The target is a transcriptional regulator from Actinomycetes, possibly just one domain of the protein.

Target sequence: MLSTLALAALARPLRLNEDDCDLLFRLAGNEPPGADRIAMVVRASVLRLVLDRMVDLPALVLSAKSDVLAWNPMAAALLGDFSRWPPARRNIVWQAFLGNGPNRVVLAPEDIDTITATWVASLHAARARYPADPGLQRLITELRTGSPRFERLWAERRAGHLRNTRKIIDHPDLGCLILDCDTLLVPDSDQTVVVYSAAPGTSEAGALELLRVTGTEQFTDLRP

The binder is an 85-residue minibinder that meets the target with two helices.

Starting binder: MSEREAFEAFREILRAVRAALRAFREAVRELYEEIDEDDELSPELKEEMKDLIIEQAEELREEVKKLLIKLYKDYVRMARRERRR

The two are predicted to dock like this:
């Protein structure tokens, strides 16, 4: 494993830009120079384990600025395949305020203000912790200039809370699903796992079981 | 049929279909490997046959999916009627 000093010495002769340099350090198992940057890969092994073992529930891992870093097959079946978007567009907040494509997540009218205020508050917290992160700076600038609603919420600086919320999913095959959406925190990590679930015996629980059967076992995976 | 009985029937169908799809997937995998390992088929024909079996298997899976979605919608309608009683 290359030392931090050795990795830094490689970045200049190889003419790596900042994002490529950060990727190089993460692939080598080291922190990048300027370790005040938001990690764009799943860092905690427990987050990866939870994601891999939670095969019956849709789950995804979020970065400190709400990028979708990883997701399980159930999440793809429920929410759509995030790999269709470039990594810069795999951001829950960006998609909610600026996204033009299909978005299966519909915010209930009674929850819109609370959920959006919580997302904006999380970006304020991310900026306080990572003031020099260029990806975060770009995200905030895009949201503020592109969405008058985001700009108003940003300026208000309302306190947000991590709370369990219900989400409405407008599924193309199954119709409207009202699911519980929970955020799991890991001590000493700024990455989180978001999990969708339904109470046993509900039609939503049946929908999740159907997605497990039909949406996660494809034959195209047989190709090498 | 009560709401609970309808739910349990729907879950039982899902379990049976999942088991059948897994068995079918395994059979398709075995056939794929047999074609790939064949000594007498040209490489071009191997690829065509492998493409065909994957395509046919996916078409069957899509038809099963359509049937399960229809059953789910029927179950949801039945469950909503029972709640009104």
């Amino acid at each position: 494993m290359l030392s931090t000093l050795a990795l830094a010495a490689l970045a200049r002769p190889l003419r790596l830009n900042e994002d490529d340099c950060d990727l190089l350090f993460r692939l080598a198992g080291n922190e990048p120079p300027g370790a005040d940057r938001i990690a764009m890969v799943v860092r905690a092994s427990v987050l990866r384990l939870v994601l891999d073992r939670m095969v019956d529930l849709p789950a995804l891992v979020l970065s400190a600025k709400s990028d979708v870093l990883a997701w399980n097959p159930m999440a793809a079946a429920l929410l759509g395949d995030f790999s269709r978007w470039p990594p810069a567009r795999r951001n829950i907040v960006w998609q909610a305020f600026l996204g033009n494509g299909p978005n299966r997540v519909v915010l209930a009218p009674e929850d819109i203000d609370t959920i959006t205020a919580t997302w904006v508050a999380s970006l304020h917290a991310a900026r306080a912790r990572y003031p020099a992160d260029p990806g975060l700076q770009r995200l905030i600038t895009e949201l503020r200039t592109g969405s008058p609603r985001f700009e108003r919420l940003w300026a208000e600086r309302r306190a947000g809370h991590l709370r369990n919320t219900r989400k409405i999913i407008d599924h193309p095959d199954l119709g409207c699903l009202i699911l519980d959406c929970d955020t799991l925190l890991v001590p000493d990590s700024d990455q989180t796992v978001v999990v969708y679930s339904a109470a046993p015996g509900t039609s939503e629980a049946g929908a999740l079981e159907l997605l497990r059967v039909t949406g996660t076992e494809q034959f195209t995976d047989l190709r090498p | 049929m009560s709401e609970r009985e309808a739910f349990e029937a729907f879950r039982e169908i899902l379990r049976a279909v999942r088991a059948a799809l897994r068995a079918f997937r395994e059979a398709v995998r075995e056939l794929y490997e047999e074609i790939d390992e064949d000594d007498e088929l040209s490489p071009e024909l191997k690829e065509e046959m492998k493409d065909l079996i994957i395509e046919q298997a996916e078409e069957l899976r899509e038809e099963v999916k359509k049937l399960l979605i229809k059953l789910y919608k029927d179950y949801v309608r039945m469950a909503r009627r029972e709640r009104r009683r």

The site lies mostly at the target's C-terminal end, from Gly201 to Pro224, where helical stretches alternate with loops, and includes a neighboring loop bearing Asp173 and Leu174. Nothing here is measured: a model predicts every structure and every effect on binding. Each step makes substitutions in the binder and is compared with the reference, the best design so far.

Step 1 changes Lys50 to Phe and Leu68 to Phe. In helix 2, Lys50 grazes target Arg223 and Leu68 rests on target Leu210. Is this pair bad news for binding?

Result: Yes, predicted binding suffers badly, and no reliable bound arrangement emerges. A ring may be too bulky against target Leu210, but either substitution could be responsible.

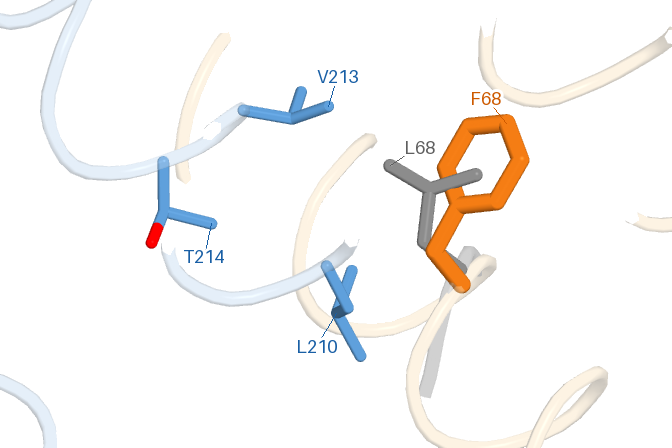
Leu68 to Phe near target Leu210, Val213 and Thr214, with the old side chain gray, the new one orange and the target's residues blue. Here and below, any dashes link polar atoms that lie close in one sampled model; the text goes by what most predictions agree on, which may be fewer bonds.

Step 2 changes Arg29 to Trp and Val76 to Leu. Arg29, in helix 1, lies against target Leu222, while Val76, in helix 2, brushes target Ser203. Does this variant enhance binding?

Result: No, it reduces predicted binding. Both new residues keep the old contacts, but binder Ile54 loses target Thr220 and binder Tyr72 loses target Gly206. The added bulk may shift the helices.

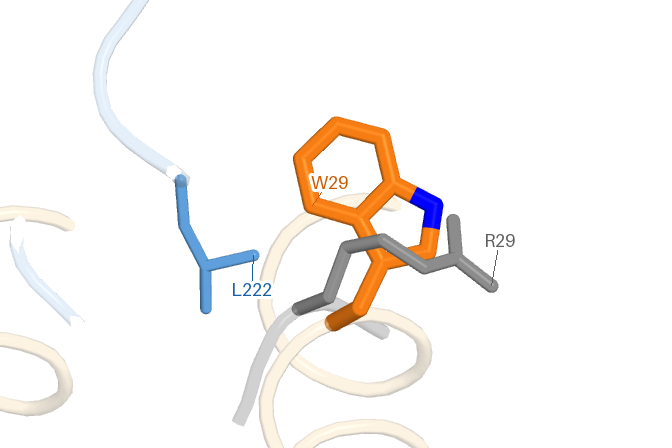
Arg29 to Trp beside target Leu222.

Step 3 changes Arg25 to Lys. This helix 1 arginine hydrogen-bonds to the backbone of target Gln218 and presses against target Phe219 and Leu222. Is the substitution likely to be harmful?

Result: No, it is predicted to be neutral. Lysine keeps those contacts and adds a salt bridge to target Asp221. Either long, positive side chain seems to serve, and the reference keeps arginine.

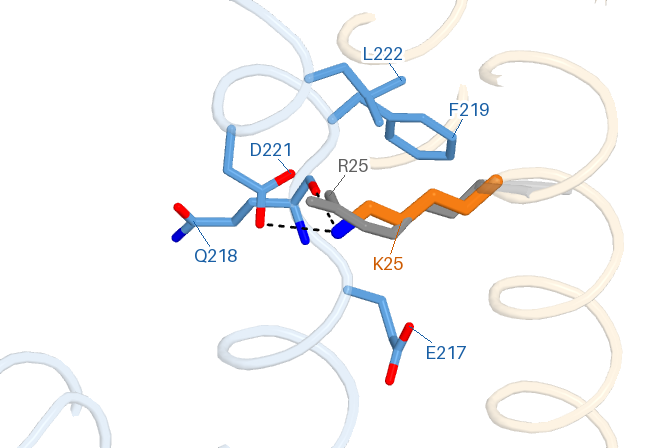
Arg25 to Lys among target Gln218, Phe219, Asp221 and Leu222.

Step 4 changes Phe24 to Tyr and Arg25 to Pro. Both helix 1 residues touch target Phe219, and Arg25 also reaches target Gln218 and Leu222. Is this bad news for binding?

Result: Yes, modelled binding suffers greatly, and the binder cannot be placed with confidence. Proline lacks the backbone NH that a helix needs and cannot replace arginine's hydrogen bond. It is the likelier cause, though the tyrosine may contribute.

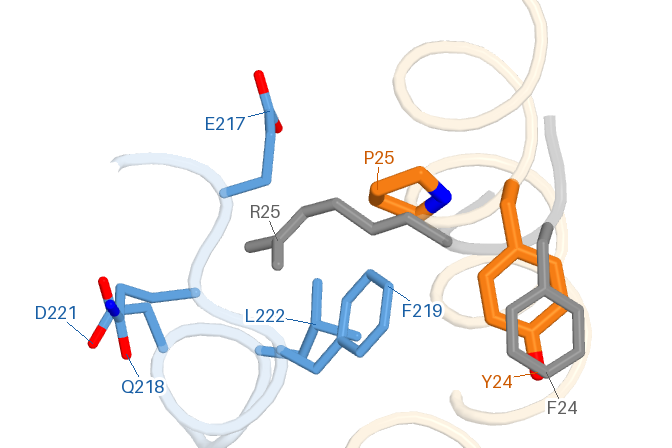
Phe24 to Tyr and Arg25 to Pro near target Gln218, Phe219 and Leu222.

Step 5 changes Val28 to Leu and Leu68 to Phe. Val28, in helix 1, sits against target Leu222, and Leu68 against target Leu210. Does this variant enhance binding?

Result: No, predicted binding falls sharply, again without a trustworthy complex. Phe68 is shared with step 1, which suggests crowding near target Leu210, although it is never tested alone.

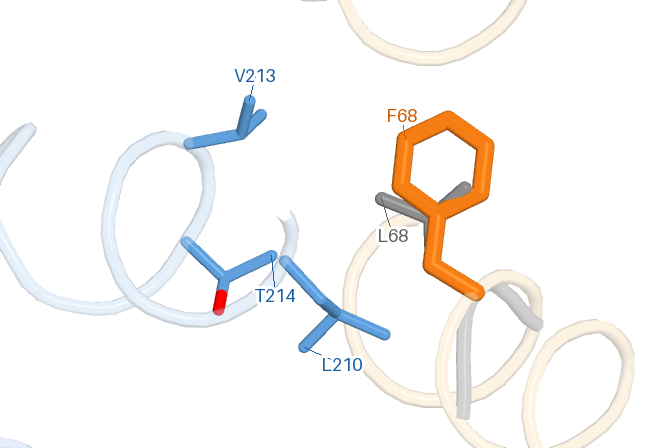
Leu68 to Phe facing target Leu210, Val213 and Thr214.

Step 6 changes Ile69 to Val and Arg81 to Glu, both in helix 2. Ile69 touches target Asp173 and Leu174, while Arg81 has no lasting target contact. Is the pair likely to be harmful?

Result: No, it is likely neutral and is not kept. The shorter valine holds target Asp173 but loses Leu174, and Glu81 stays clear of the target. New packing of binder Lys65 on target Asp173 and binder Tyr72 on target Ser203 may compensate.

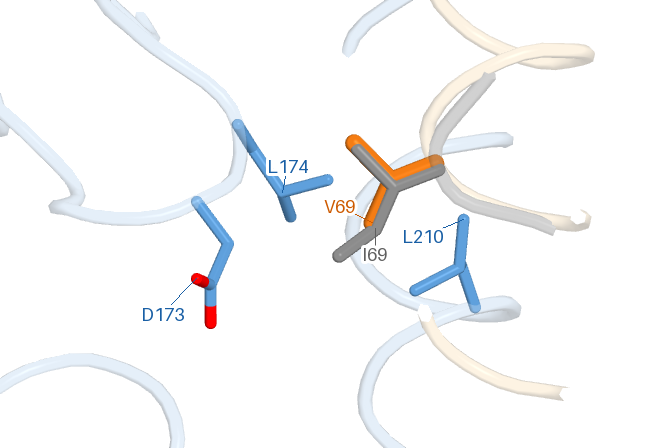
Ile69 to Val near target Asp173, Leu174 and Leu210.

Step 7 changes Ala57 to Pro. This small helix 2 residue nestles against target Phe219. Is that bad news for binding?

Result: Yes, computed binding suffers. Proline loses target Phe219 and only skims Leu222. Across in helix 1, Arg18 loses its salt bridge to target Glu217 and Arg29 leaves target Leu222, so a distorted helix probably disturbs the wider fit.

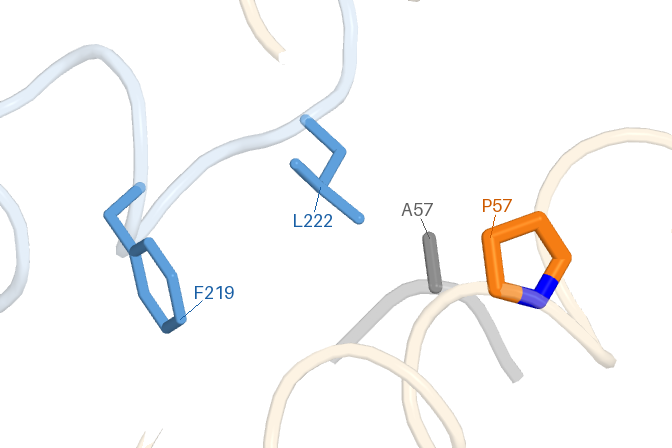
Ala57 to Pro near target Phe219 and Leu222.

Step 8 changes Phe24 to Leu and Ile54 to Val. Phe24 meets target Phe219, and Ile54, in helix 2, lies on target Thr220 and Leu222. Does this variant enhance binding?

Result: No, predicted binding is essentially unaltered, and the reference stands. Leu24 still touches target Phe219, while Val54 contacts target Arg223 instead of its former partners. Position 24 apparently can do without an aromatic ring.

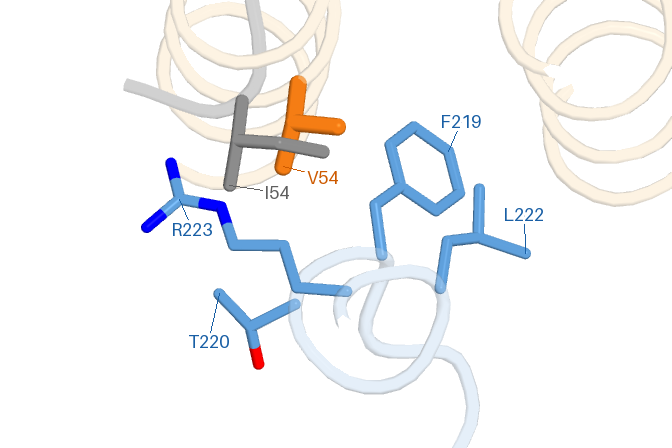
Ile54 to Val among target Phe219, Thr220, Leu222 and Arg223.

Step 9 changes Lys73 to His and Ala79 to Met, late in helix 2. Lys73 just reaches target Asp173, and Ala79 has no steady partner on the target. Is the pair likely to be harmful?

Result: No, it is likely beneficial, and this becomes the reference. His73 hydrogen-bonds to the backbone of target Asp173 and lies against Leu174, while Met79 grazes target Gly201. Binder Arg25 gains a salt bridge to target Asp221, and binder Arg18 no longer sits close to the like charge of target Arg212. Histidine's compact, polar ring plausibly suits this loop, but the credit belongs to the pair.

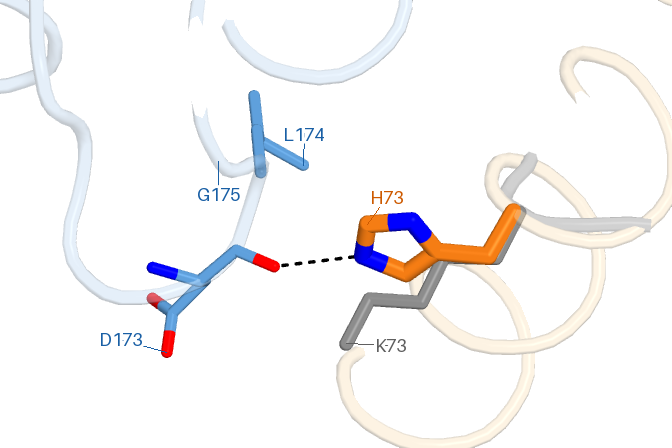
Lys73 to His beside target Asp173, Leu174 and Gly175.

Step 10 changes Arg11 to Ser and Tyr75 to Phe. In the current reference, Arg11 in helix 1 has only slight contact with target Glu209, and Tyr75 in helix 2 rests on target Ser203. Is this bad news for binding?

Result: No, good news: predicted binding rises, and both substitutions carry forward. Ser11 hydrogen-bonds to target Glu209 and Phe75 stays on target Ser203, though binder Arg18 stops packing on target Arg212. A short hydrogen-bond donor may serve better than a loose arginine, but the two effects cannot be separated.

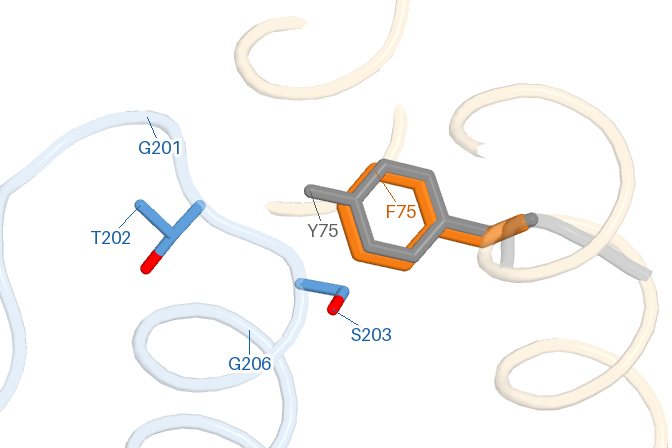
Tyr75 to Phe near target Gly201, Thr202, Ser203 and Gly206.

Step 11 changes Leu14 to Tyr and Tyr72 to Phe. Leu14, in helix 1, contacts target Glu209 and Leu210, while Tyr72 covers target Leu174, Gly206, Ala207 and Leu210. Does this variant enhance binding?

Result: No, it greatly reduces predicted binding. Both residues keep those contacts, Tyr14 adds target Val213, and binder Arg61 gains target Glu217, but binder Ser11 loses its hydrogen bond. The contacts hardly explain so large a drop. The bulk of Tyr14 or the missing hydroxyl at position 72 could matter.

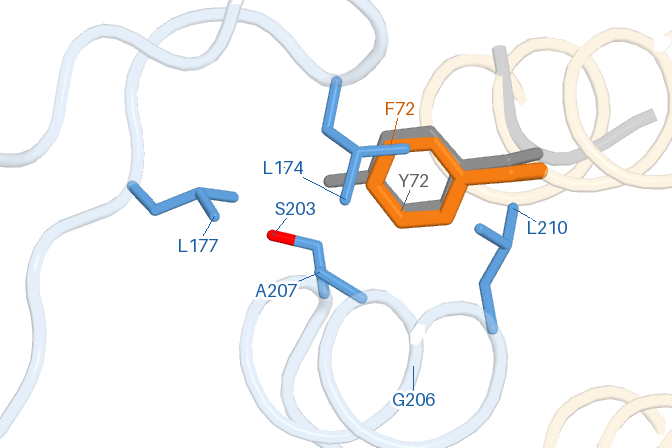
Tyr72 to Phe among target Leu174, Gly206, Ala207 and Leu210.

Step 12 changes Phe24, which leans on target Phe219, to Pro. Is this likely to be harmful?

Result: Yes, it is predicted to be very harmful. Proline scarcely reaches target Phe219. Binder Phe7 and Leu14 find new contacts, but binder Phe10 leaves target Gly206, Ser11 loses its hydrogen bond, and Arg22 loses its salt bridge to target Glu217. Since leucine is tolerated here, the likely causes are a disrupted helix and lost hydrophobic cover.

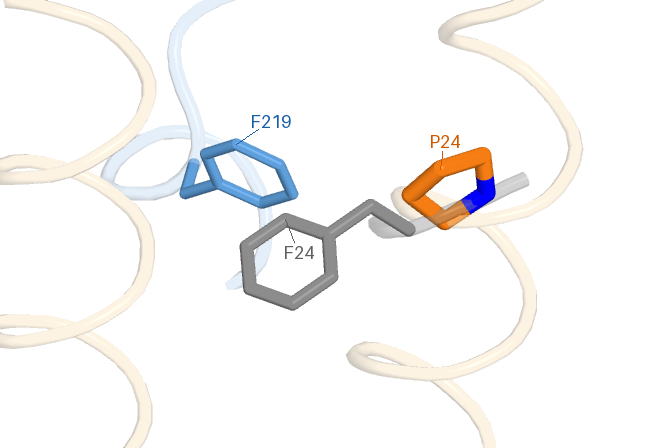
Phe24 to Pro beside target Phe219.

Step 13 changes Ala6 to Val. This residue, early in helix 1, makes no steady contact with the target. Is that bad news for binding?

Result: No, modelled binding rises, and this is the new reference. Valine also stays off the target. Binder Arg18 now packs against target Glu217 and binder Phe75 against target Gly206, while binder Ile54 loses a contact with target Phe219. The effect seems indirect, perhaps through the way the helices settle together.

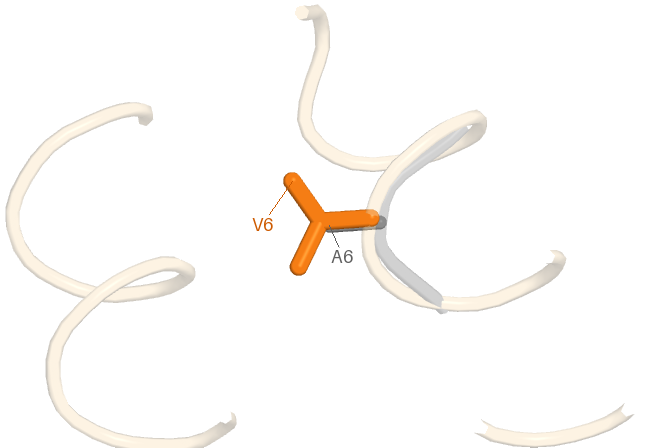
Ala6 to Val, with no target residue close enough to be drawn.

Step 14 changes Ile54 to Val and Gln56 to Thr, both in helix 2. Ile54 now touches target Thr220, Leu222 and Arg223, while Gln56 has no regular target contact. Does this variant enhance binding?

Result: No, predicted binding is about the same, and the reference stays. Val54 keeps only target Arg223, and Thr56 gains no partner. Binder Glu58 loses packing on target Phe219 and its hydrogen bond to Thr220, and binder Leu68 leaves target Leu210. Why these losses cost so little is unclear.

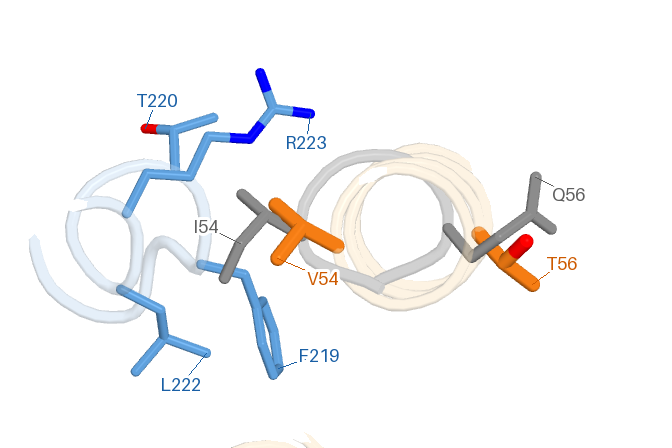
Ile54 to Val and Gln56 to Thr, with target Phe219, Thr220, Leu222 and Arg223.

Step 15 changes Arg29 to Glu and Ile54 to Val. Arg29 lies on target Leu222, and Ile54 on target Thr220, Leu222 and Arg223. Is the pair likely to be harmful?

Result: No, it is likely neutral and is not kept. Glu29 retains target Leu222, and Val54 touches target Phe219, Leu222 and Arg223. Binder Tyr32 and Glu47 gain contacts at the target's tail, while binder Val28 loses target Leu222 and binder Arg18 stops packing on target Glu217. These changes may cancel, and position 29 appears to accept either charge.

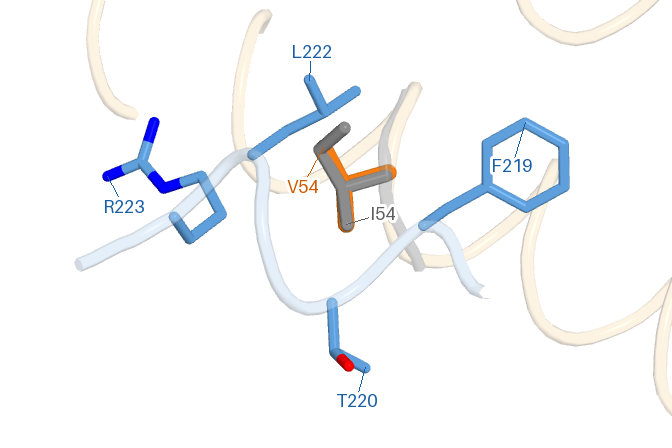
Ile54 to Val near target Phe219, Thr220, Leu222 and Arg223.

The best design is the reference from step 13, carrying Ala6 to Val, Arg11 to Ser, Lys73 to His, Tyr75 to Phe and Ala79 to Met. It is predicted to bind far better than the starting binder, with a confidently modelled interface.

Final binder: MSEREVFEAFSEILRAVRAALRAFREAVRELYEEIDEDDELSPELKEEMKDLIIEQAEELREEVKKLLIKLYHDFVRMMRRERRR

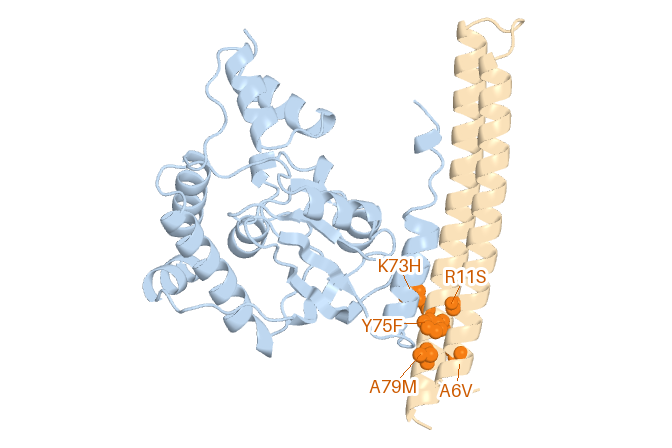
The whole final complex, with the target pale blue, the binder pale orange and the side chains that differ from the start as orange spheres.

The predictions favor a binder that covers two hydrophobic patches. Around target Leu210, that means leucines at binder positions 14 and 68 and tyrosine at 72. Around target Phe219 and Leu222, it means Phe or Leu at 24, valine at 28, Ile or Val at 54 and alanine at 57.

Polar contacts frame these patches. The favored design has Arg18 and Arg22 facing target Glu217, Lys65 facing target Asp173, and Asp51 facing target Arg223, while Glu58 and Arg61 bond to the target's backbone, though none of these is varied. Binder position 25 takes Arg or Lys. The predicted gains come at the margins: His73 at the target's Asp173 loop together with Met79, Ser11 at target Glu209 together with Phe75, and Val6 away from the interface.

The predictions argue against proline within either helix and, less certainly because those substitutions come in pairs, against larger aromatic side chains at binder positions 14, 29 and 68.